A helical surface that mixes leucines and methionines with arginines, lysines and glutamates poses an awkward chemical problem. A binder has to cover the greasy patches while giving each nearby charge either a partner or access to water. The target here, ORF9 from Betabaculovirus, offered such a surface to a 71-residue minibinder. All structures were computed, and every effect on binding came from calculation rather than experiment.

Target sequence: MVSLVDLHAEQRRLREKWNNNYNEQTKILNQTNQTSLTVCEERLKEKKFLCERMRILLAEIDVIEKQMDSVRDRITAYLNKLL

Starting binder: SKKRLDERPPDEARHIQEVMSDLRGDGRFQERAADPKRLIKEMLDFFDEGVNNGNIDALDQAQAVLDRILA

Computed backbone of the complex, before any changes:
């Protein structure tokens, strides 16, 4: 049986994963913004690489958020029975 | 069995309050002025259009969306 302590620990773990993903997204967005507006093949390849990494992070954060929603719902149900 | 929070041992009550506080403090909806996932996807779509079809205007649009995300 999963305890409230276990659910709370899982919630904190998922929040940390979410924060790490969010911070990495911010770094990539800033890197994308620092790339020169002058069009050249090297700059375009750099932007393509950053965009690919960004799509991966978006897919990962969607999974993390679904897991967070599940844990939140389980905690809420647990508390409704308790209180 | 249900009990009010003030009817529980102090250690248990404190943990329940901490859990409830963490539920209210879900930070997924802070930090950015707009819906960041939708705007980021839009930026990426404009960028792909620009690259795939040689569309300089689409690249400019991607930058404009990025400026909004970072504002």
């Amino acid at each position: 049986m999963v305890s409230l302590v276990d659910l709370h620990a899982e919630q904190r773990r998922l929040r940390e994963k979410w924060n790490n993903n969010y911070n990495e997204q911010t770094k990539i967005l800033n890197q994308t913004n620092q790339t020169s507006l002058t069009v050249c093949e090297e700059r375009l390849k750099e932007k393509k690489f950053l965009c690919e990494r960004m799509r991966i992070l978006l897919a990962e954060i969607d999974v993390i958020e679904k897991q967070m929603d599940s844990v939140r719902d389980r905690i809420t149900a647990y508390l409704n029975k308790l209180l | 069995s249900k009990k009010r929070l003030d009817e529980r041992p102090p250690d248990e009550a404190r943990h329940i309050q901490e859990v409830m506080s963490d539920l209210r403090g879900d930070g997924r909806f802070q930090e950015r002025a707009a819906d960041p996932k939708r705007l980021i996807k839009e930026m990426l779509d404009f960028f792909d259009e620009g690259v795939n079809n040689g569309n300089i205007d689409a690249l400019d649009q991607a930058q404009a969306v990025l400026d909004r995300i970072l504002a």

In the starting model, the binder's N-terminal loop lay against the target's C-terminal end. Its first helix ran from target L4 and H8 toward a patch around target L29, C51 and M54, and its second helix met target L29, T32 and N33. Each design was compared with its parent, the best sequence up to that point. Mutations always refer to the binder.

The first design, D26V, was predicted to leave binding about unchanged. In the first helix, the aspartate had only grazed target R15 and M68, whereas valine rested against target Q11. Binder E18 also gained a salt bridge to target R12, and binder A33 reached target W18. These new contacts brought no net benefit, and the starting sequence remained the parent.

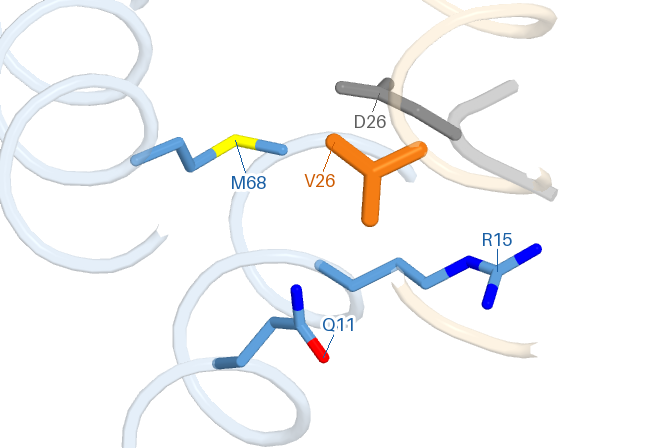
D26V beside target Q11, R15 and M68, with the old side chain in gray, the new one in orange and target residues in blue. Dashes in these pictures mark polar contacts in a single prediction; the discussion ignores those that don't recur across predictions.

The binder with D45Y was expected to bind about as avidly as the parent. Tyrosine gave up the aspartate's salt bridge to target R55 and found no lasting partner. Perhaps that bridge was worth little, as is common for exposed ion pairs, or perhaps new contacts offset it: binder D26 paired with target R15, and binder A33 met target W18. The mutation was not kept.

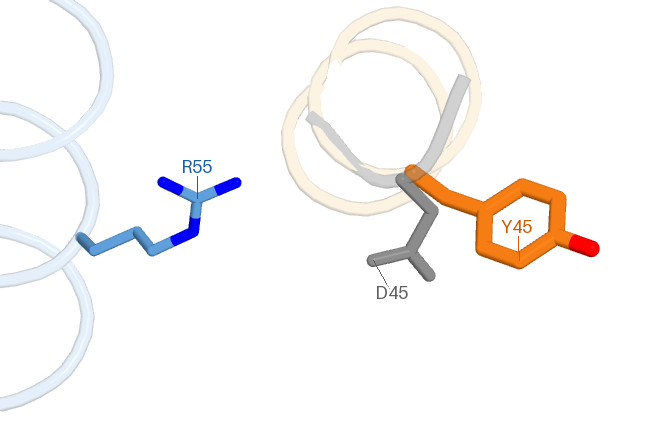
D45Y shown with target R55.

Upon R28S, the modelled complex formed about as readily as before. The arginine had sat near target R72, a pairing of like charges, and serine made no persistent contact. Although binder E18 gained a salt bridge to target R12 and binder D26 a hydrogen bond to target Q11, the parent stood. Any repulsion had probably been mild.

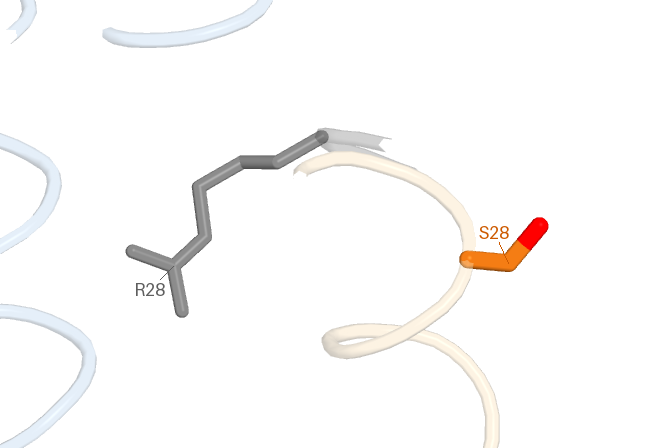
R28S, with the old binder superimposed on the new pose and no target residue near enough to draw.

Computationally, the binder carrying V19K+I40F bound far less favorably than the parent. Both positions had made packing contacts from the first helix, V19 with target L4 and H8, and I40 with target L29, M54 and L58. The variant could not be placed reliably on the target, so its contacts were unknown. A buried charge and an oversized ring were both plausible causes, and this design could not separate them.

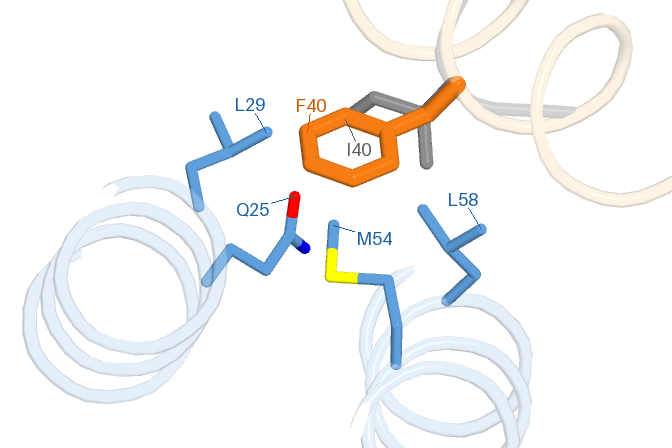
The I40F mutation of V19K+I40F, with target Q25, L29, M54 and L58.

As a result of I40F alone, predicted affinity was lost. Phenylalanine reached the same target L29, M54 and L58, but binder L44 lost target M54, and binder Q63 exchanged its hydrogen bond to target N33 for one to the backbone of target L37. The ring apparently disturbed the surrounding fit. Since the double mutant had fared worse still, V19K probably did harm of its own. Neither mutation was retained.

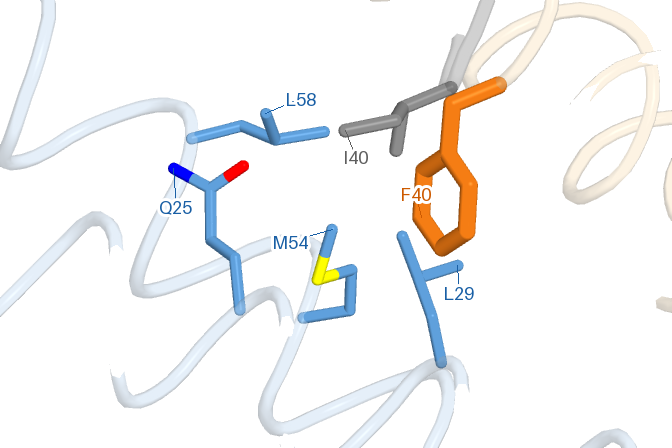
I40F among target Q25, L29, M54 and L58.

With F47K, the modelled complex seemed more loosely bound. Further along the first helix, the phenylalanine had lain against target L44, K47, K48 and C51. Lysine kept C51 and reached target L37 but let go of the rest, and binder Q63 lost its hydrogen bond to target N33. A flexible cation was probably a poor substitute for a broad nonpolar face beside the target's own lysines.

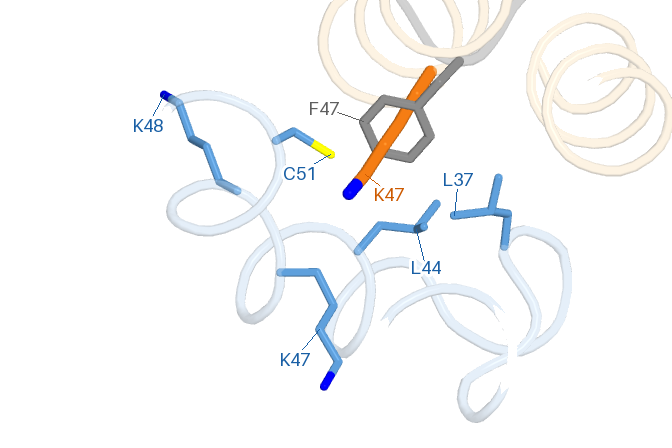
F47K with target L37, L44, K47, K48 and C51.

F47W was predicted to leave the binder about as good as the parent. Tryptophan also gave up target L44, K47 and K48, packing instead on target T32 and C51. Set beside the lysine result, this suggested that a large aromatic surface mattered more here than its exact partners. Phenylalanine stayed.

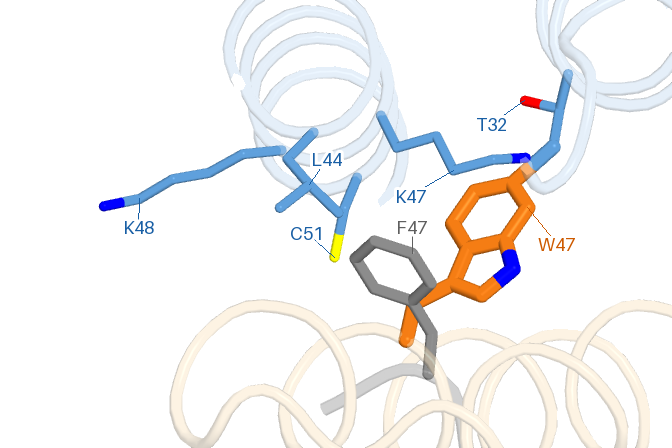
F47W with target T32, L44, K47, K48 and C51.

The binder with L44Q was expected to bind less avidly than the parent. The leucine had nestled against target C51, M54 and R55, with a backbone hydrogen bond to R55. Glutamine still touched M54 and hydrogen-bonded to the backbone of C51, but lost R55. The new bond presumably failed to repay the cost of removing an amide from water and giving up hydrophobic packing, and leucine was retained.

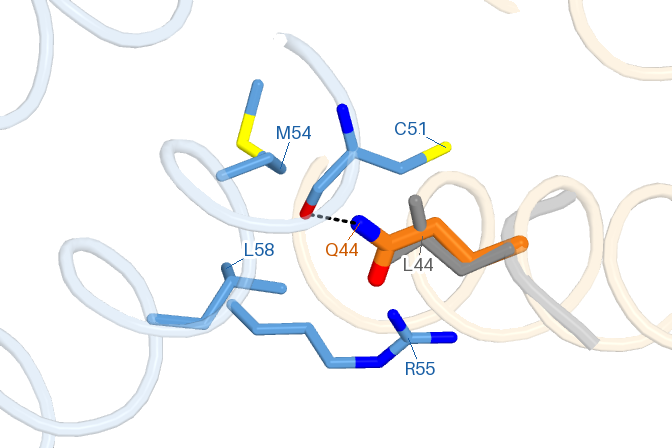
L44Q beside target C51, M54, R55 and L58.

Upon M20R, the complex was predicted to form much more readily. Methionine and arginine alike only brushed target L79 and L83, so direct contacts did not explain the gain. The changes lay nearby in the first helix: binder I16 moved from target L82 to L79, V19 reached target I75, and D26 hydrogen-bonded to target Q11. The helix may have settled into a better position. This design became the parent.

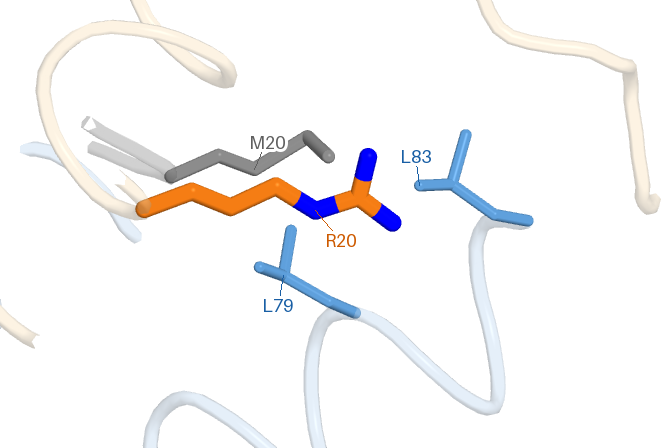
M20R near target L79 and L83.

Computationally, L5Q+L23Y compared very unfavorably with the new parent. Binder L5, in the N-terminal loop, had scarcely reached target L83, while L23, in the first helix, had packed against target R72 and I75. No trustworthy binding arrangement emerged. The closer involvement of L23 made it the likelier culprit, but neither mutation was tested alone, and both were dropped.

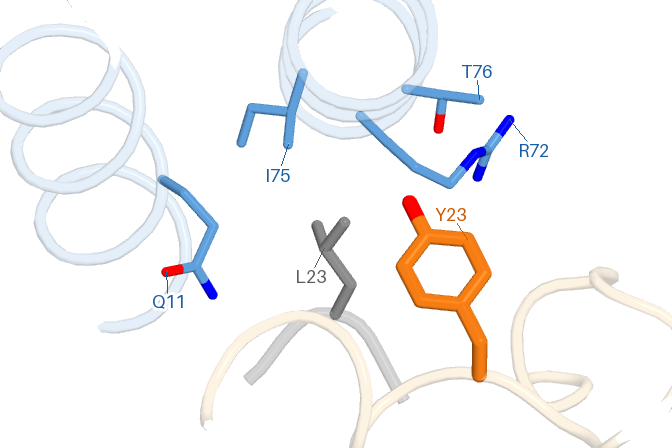
The L23Y mutation of L5Q+L23Y, superimposed on the parent's pose, with target Q11, R72, I75 and T76.

As a result of K3R, predicted affinity was neither gained nor lost to any clear degree. This loop residue held target L82 through a hydrogen bond between the two backbones, which arginine preserved. Such a bond need not depend on the side chain, and the swap also conserved charge. The parent kept its lysine.

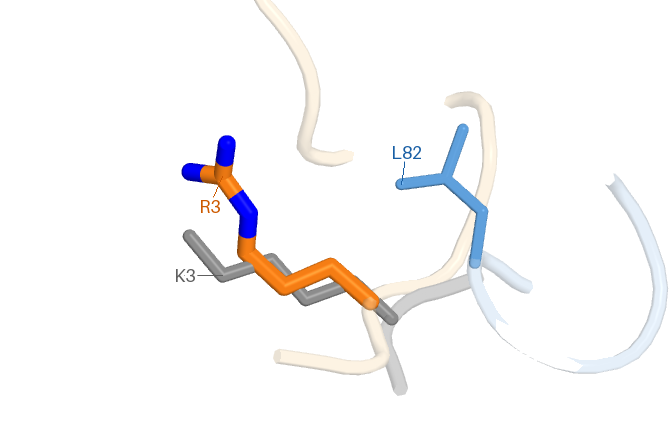
K3R beside target L82.

With V51F, the modelled complex seemed more tightly bound. In the parent, this first-helix valine had touched target L44 and K48. Phenylalanine spread across target K47, K48 and C51, while binder F47 shifted from target K48 toward T32 and binder A33 lost target Y22. Lysine has a long hydrocarbon stem beneath its charge, and covering such stems with a ring plausibly supplied the gain. V51F joined M20R in the parent.

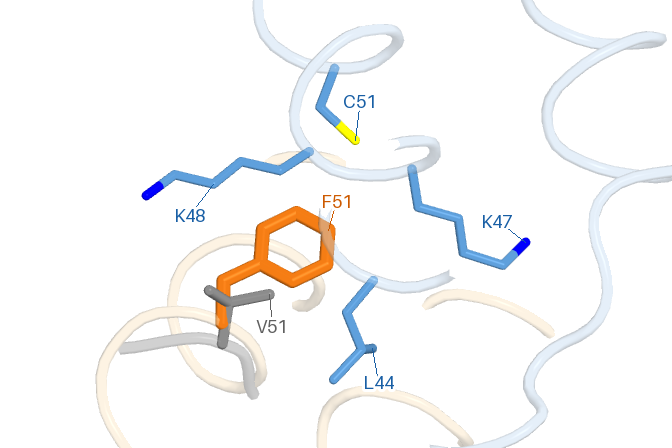
V51F with target L44, K47, K48 and C51.

L23W was predicted to make a poorer binder than this parent. Locally it looked richer: tryptophan kept target R72 and I75, added packing and a hydrogen bond at target T76, and made a backbone hydrogen bond to R72. Elsewhere, however, binder K2 lost its hydrogen bond to the backbone of target N80, R8 lost target L83, and H15 lost its hydrogen bond to target H8. The bulky ring may have levered that end of the binder out of place, and it was not kept.

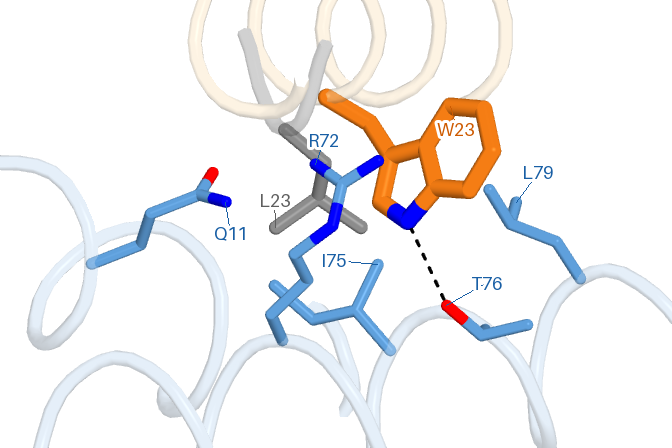
L23W among target Q11, R72, I75, T76 and L79.

The binder with V19A was expected to bind far less avidly than the parent. Valine had fitted against target L4, H8 and I75, which alanine could hardly reach. Binder K2 also lost target N80 and K81, and R8 lost target L83. New contacts, including a salt bridge from binder D26 to target R72, did not compensate. Together with the earlier suspicion about lysine, this suggested that position 19 needed a nonpolar side chain large enough to fill its space. Valine stayed.

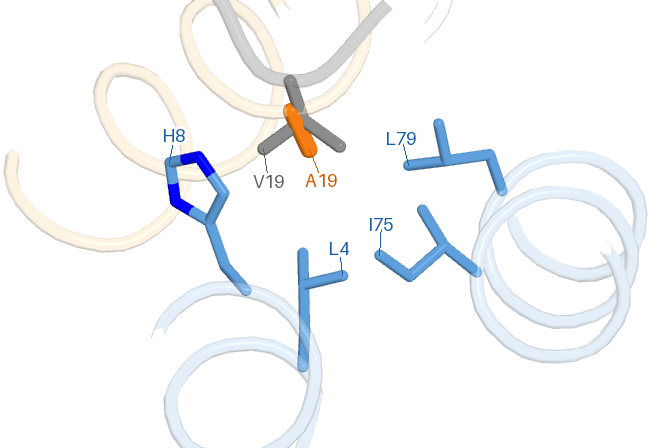
V19A with target L4, H8, I75 and L79.

Upon L23Y+D26E, the modelled complex formed much less readily. Like tryptophan, tyrosine kept target R72 and I75 and hydrogen-bonded to target T76. By now the parent's D26 had a hydrogen bond to target Q11, a salt bridge to R15 and packing against M68, all of which glutamate exchanged for a backbone hydrogen bond to R72. Binder K2 lost target N80, K81 and L82, despite new packing by binder R20 and F29. The loosened loop recalled L23W, but either mutation could have contributed, and the pair was rejected.

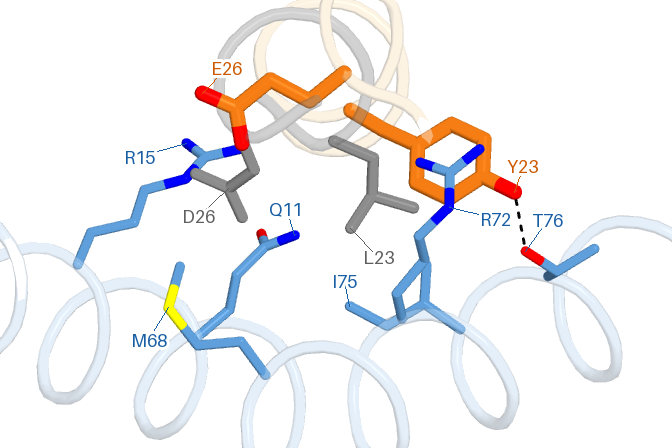
L23Y+D26E with target Q11, R15, M68, R72, I75 and T76.

Computationally, the binder carrying D26E alone bound unfavorably compared with the parent. The longer acid kept target M68 but paired with target R72 in place of Q11 and R15, and binder Q30 lost target E65. Aspartate's shorter reach apparently suited this parent, whereas in the starting design it had been barely engaged and valine had served equally well. The loss was smaller than with L23Y+D26E, implying that tyrosine had added to the damage. Aspartate was retained.

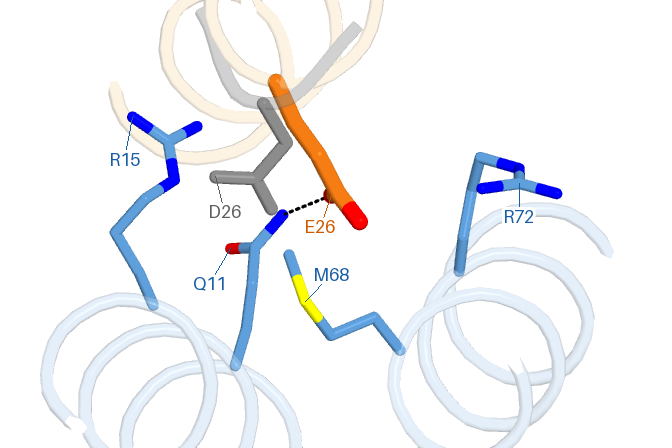
D26E among target Q11, R15, M68 and R72.

As a result of K2Y+L44Q, much predicted affinity was lost. In the loop, lysine had hydrogen-bonded to the backbone of target N80 and lain along K81, L82 and L83, of which tyrosine kept only L83. Glutamine again bonded to the backbone of target C51 and lost R55, while binder D45 lost its salt bridge to R55. L44Q alone had cost less, so K2Y probably contributed, although that comparison involved an earlier parent. Neither was carried forward.

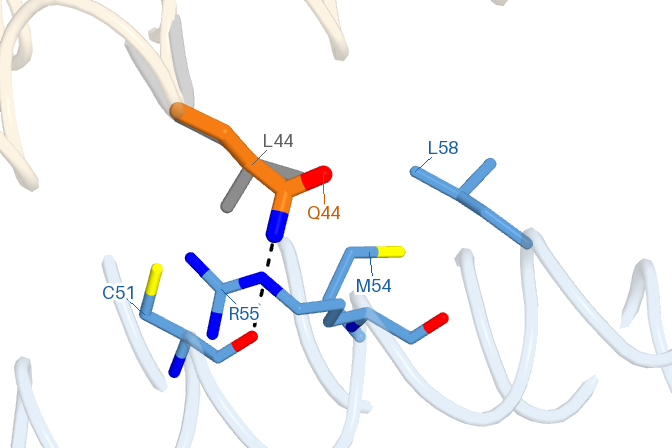
The L44Q mutation of K2Y+L44Q, with target C51, M54, R55 and L58.

With H15Y+P36R, the modelled complex seemed more tightly bound than the parent. Tyrosine preserved the histidine's packing against target L4, V5 and H8 and its hydrogen bond to H8. Proline had made no sustained contact, whereas arginine lay against target Y22 and L29 and hydrogen-bonded to T26 and the backbone of Y22. Binder A33 and I69 gained target Y22 and L29, respectively, while K2 lost target L82 and V19 lost target L4. Removing a proline may also have steadied the first helix. Although the visible gains centered on position 36, neither mutation was isolated, so the credit belonged to the pair. Both were kept.

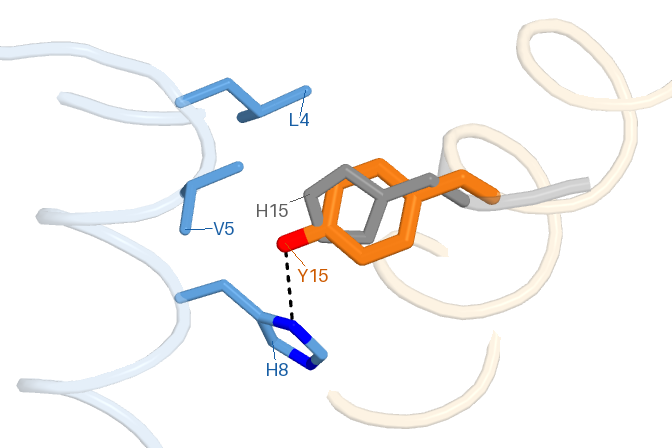
The H15Y mutation of H15Y+P36R, with target L4, V5 and H8.

The best design overall was therefore H15Y+M20R+P36R+V51F. It was predicted to bind far better than the starting sequence, and its interface was modelled with confidence.

Final binder: SKKRLDERPPDEARYIQEVRSDLRGDGRFQERAADRKRLIKEMLDFFDEGFNNGNIDALDQAQAVLDRILA

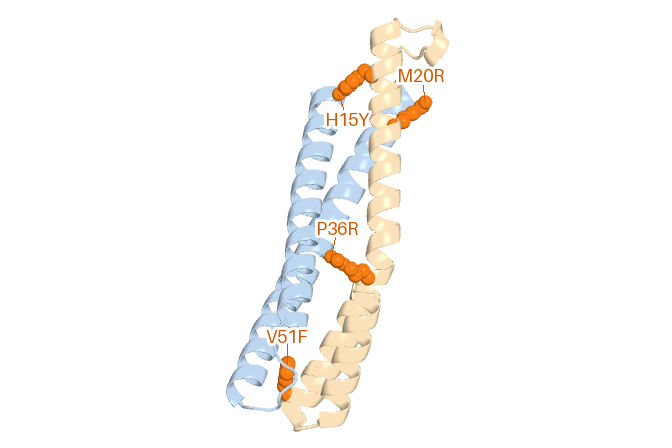
The whole final complex, with the target in pale blue, the binder in pale orange and side chains that differ from the start as orange spheres.

For this target, the predictions favored an interface carried by closely fitted aliphatic side chains along the binder's first helix: V19 against target H8 and I75, L23 against target R72 and I75, I40 against target L29, M54 and L58, and L44 against target C51, M54 and R55. Aromatic rings suited binder positions 47 and 51, over target C51 and the neighboring lysine stems. Among polar residues, the models favored the short acid D26 between target Q11 and R15 once those contacts had formed, probably K2 along the target's C-terminal end, arginine at 20 for reasons that remained unclear, and Y15 together with R36. Binder positions 3, 28 and 45 tolerated the substitutions tried.

The predictions argued against shrinking position 19 and probably against charging it, against large rings at 23 or 40, and against an amide at 44, a lysine at 47 or a longer acid at 26. A new hydrogen bond or salt bridge was no guarantee of better predicted binding when the fit elsewhere was disturbed.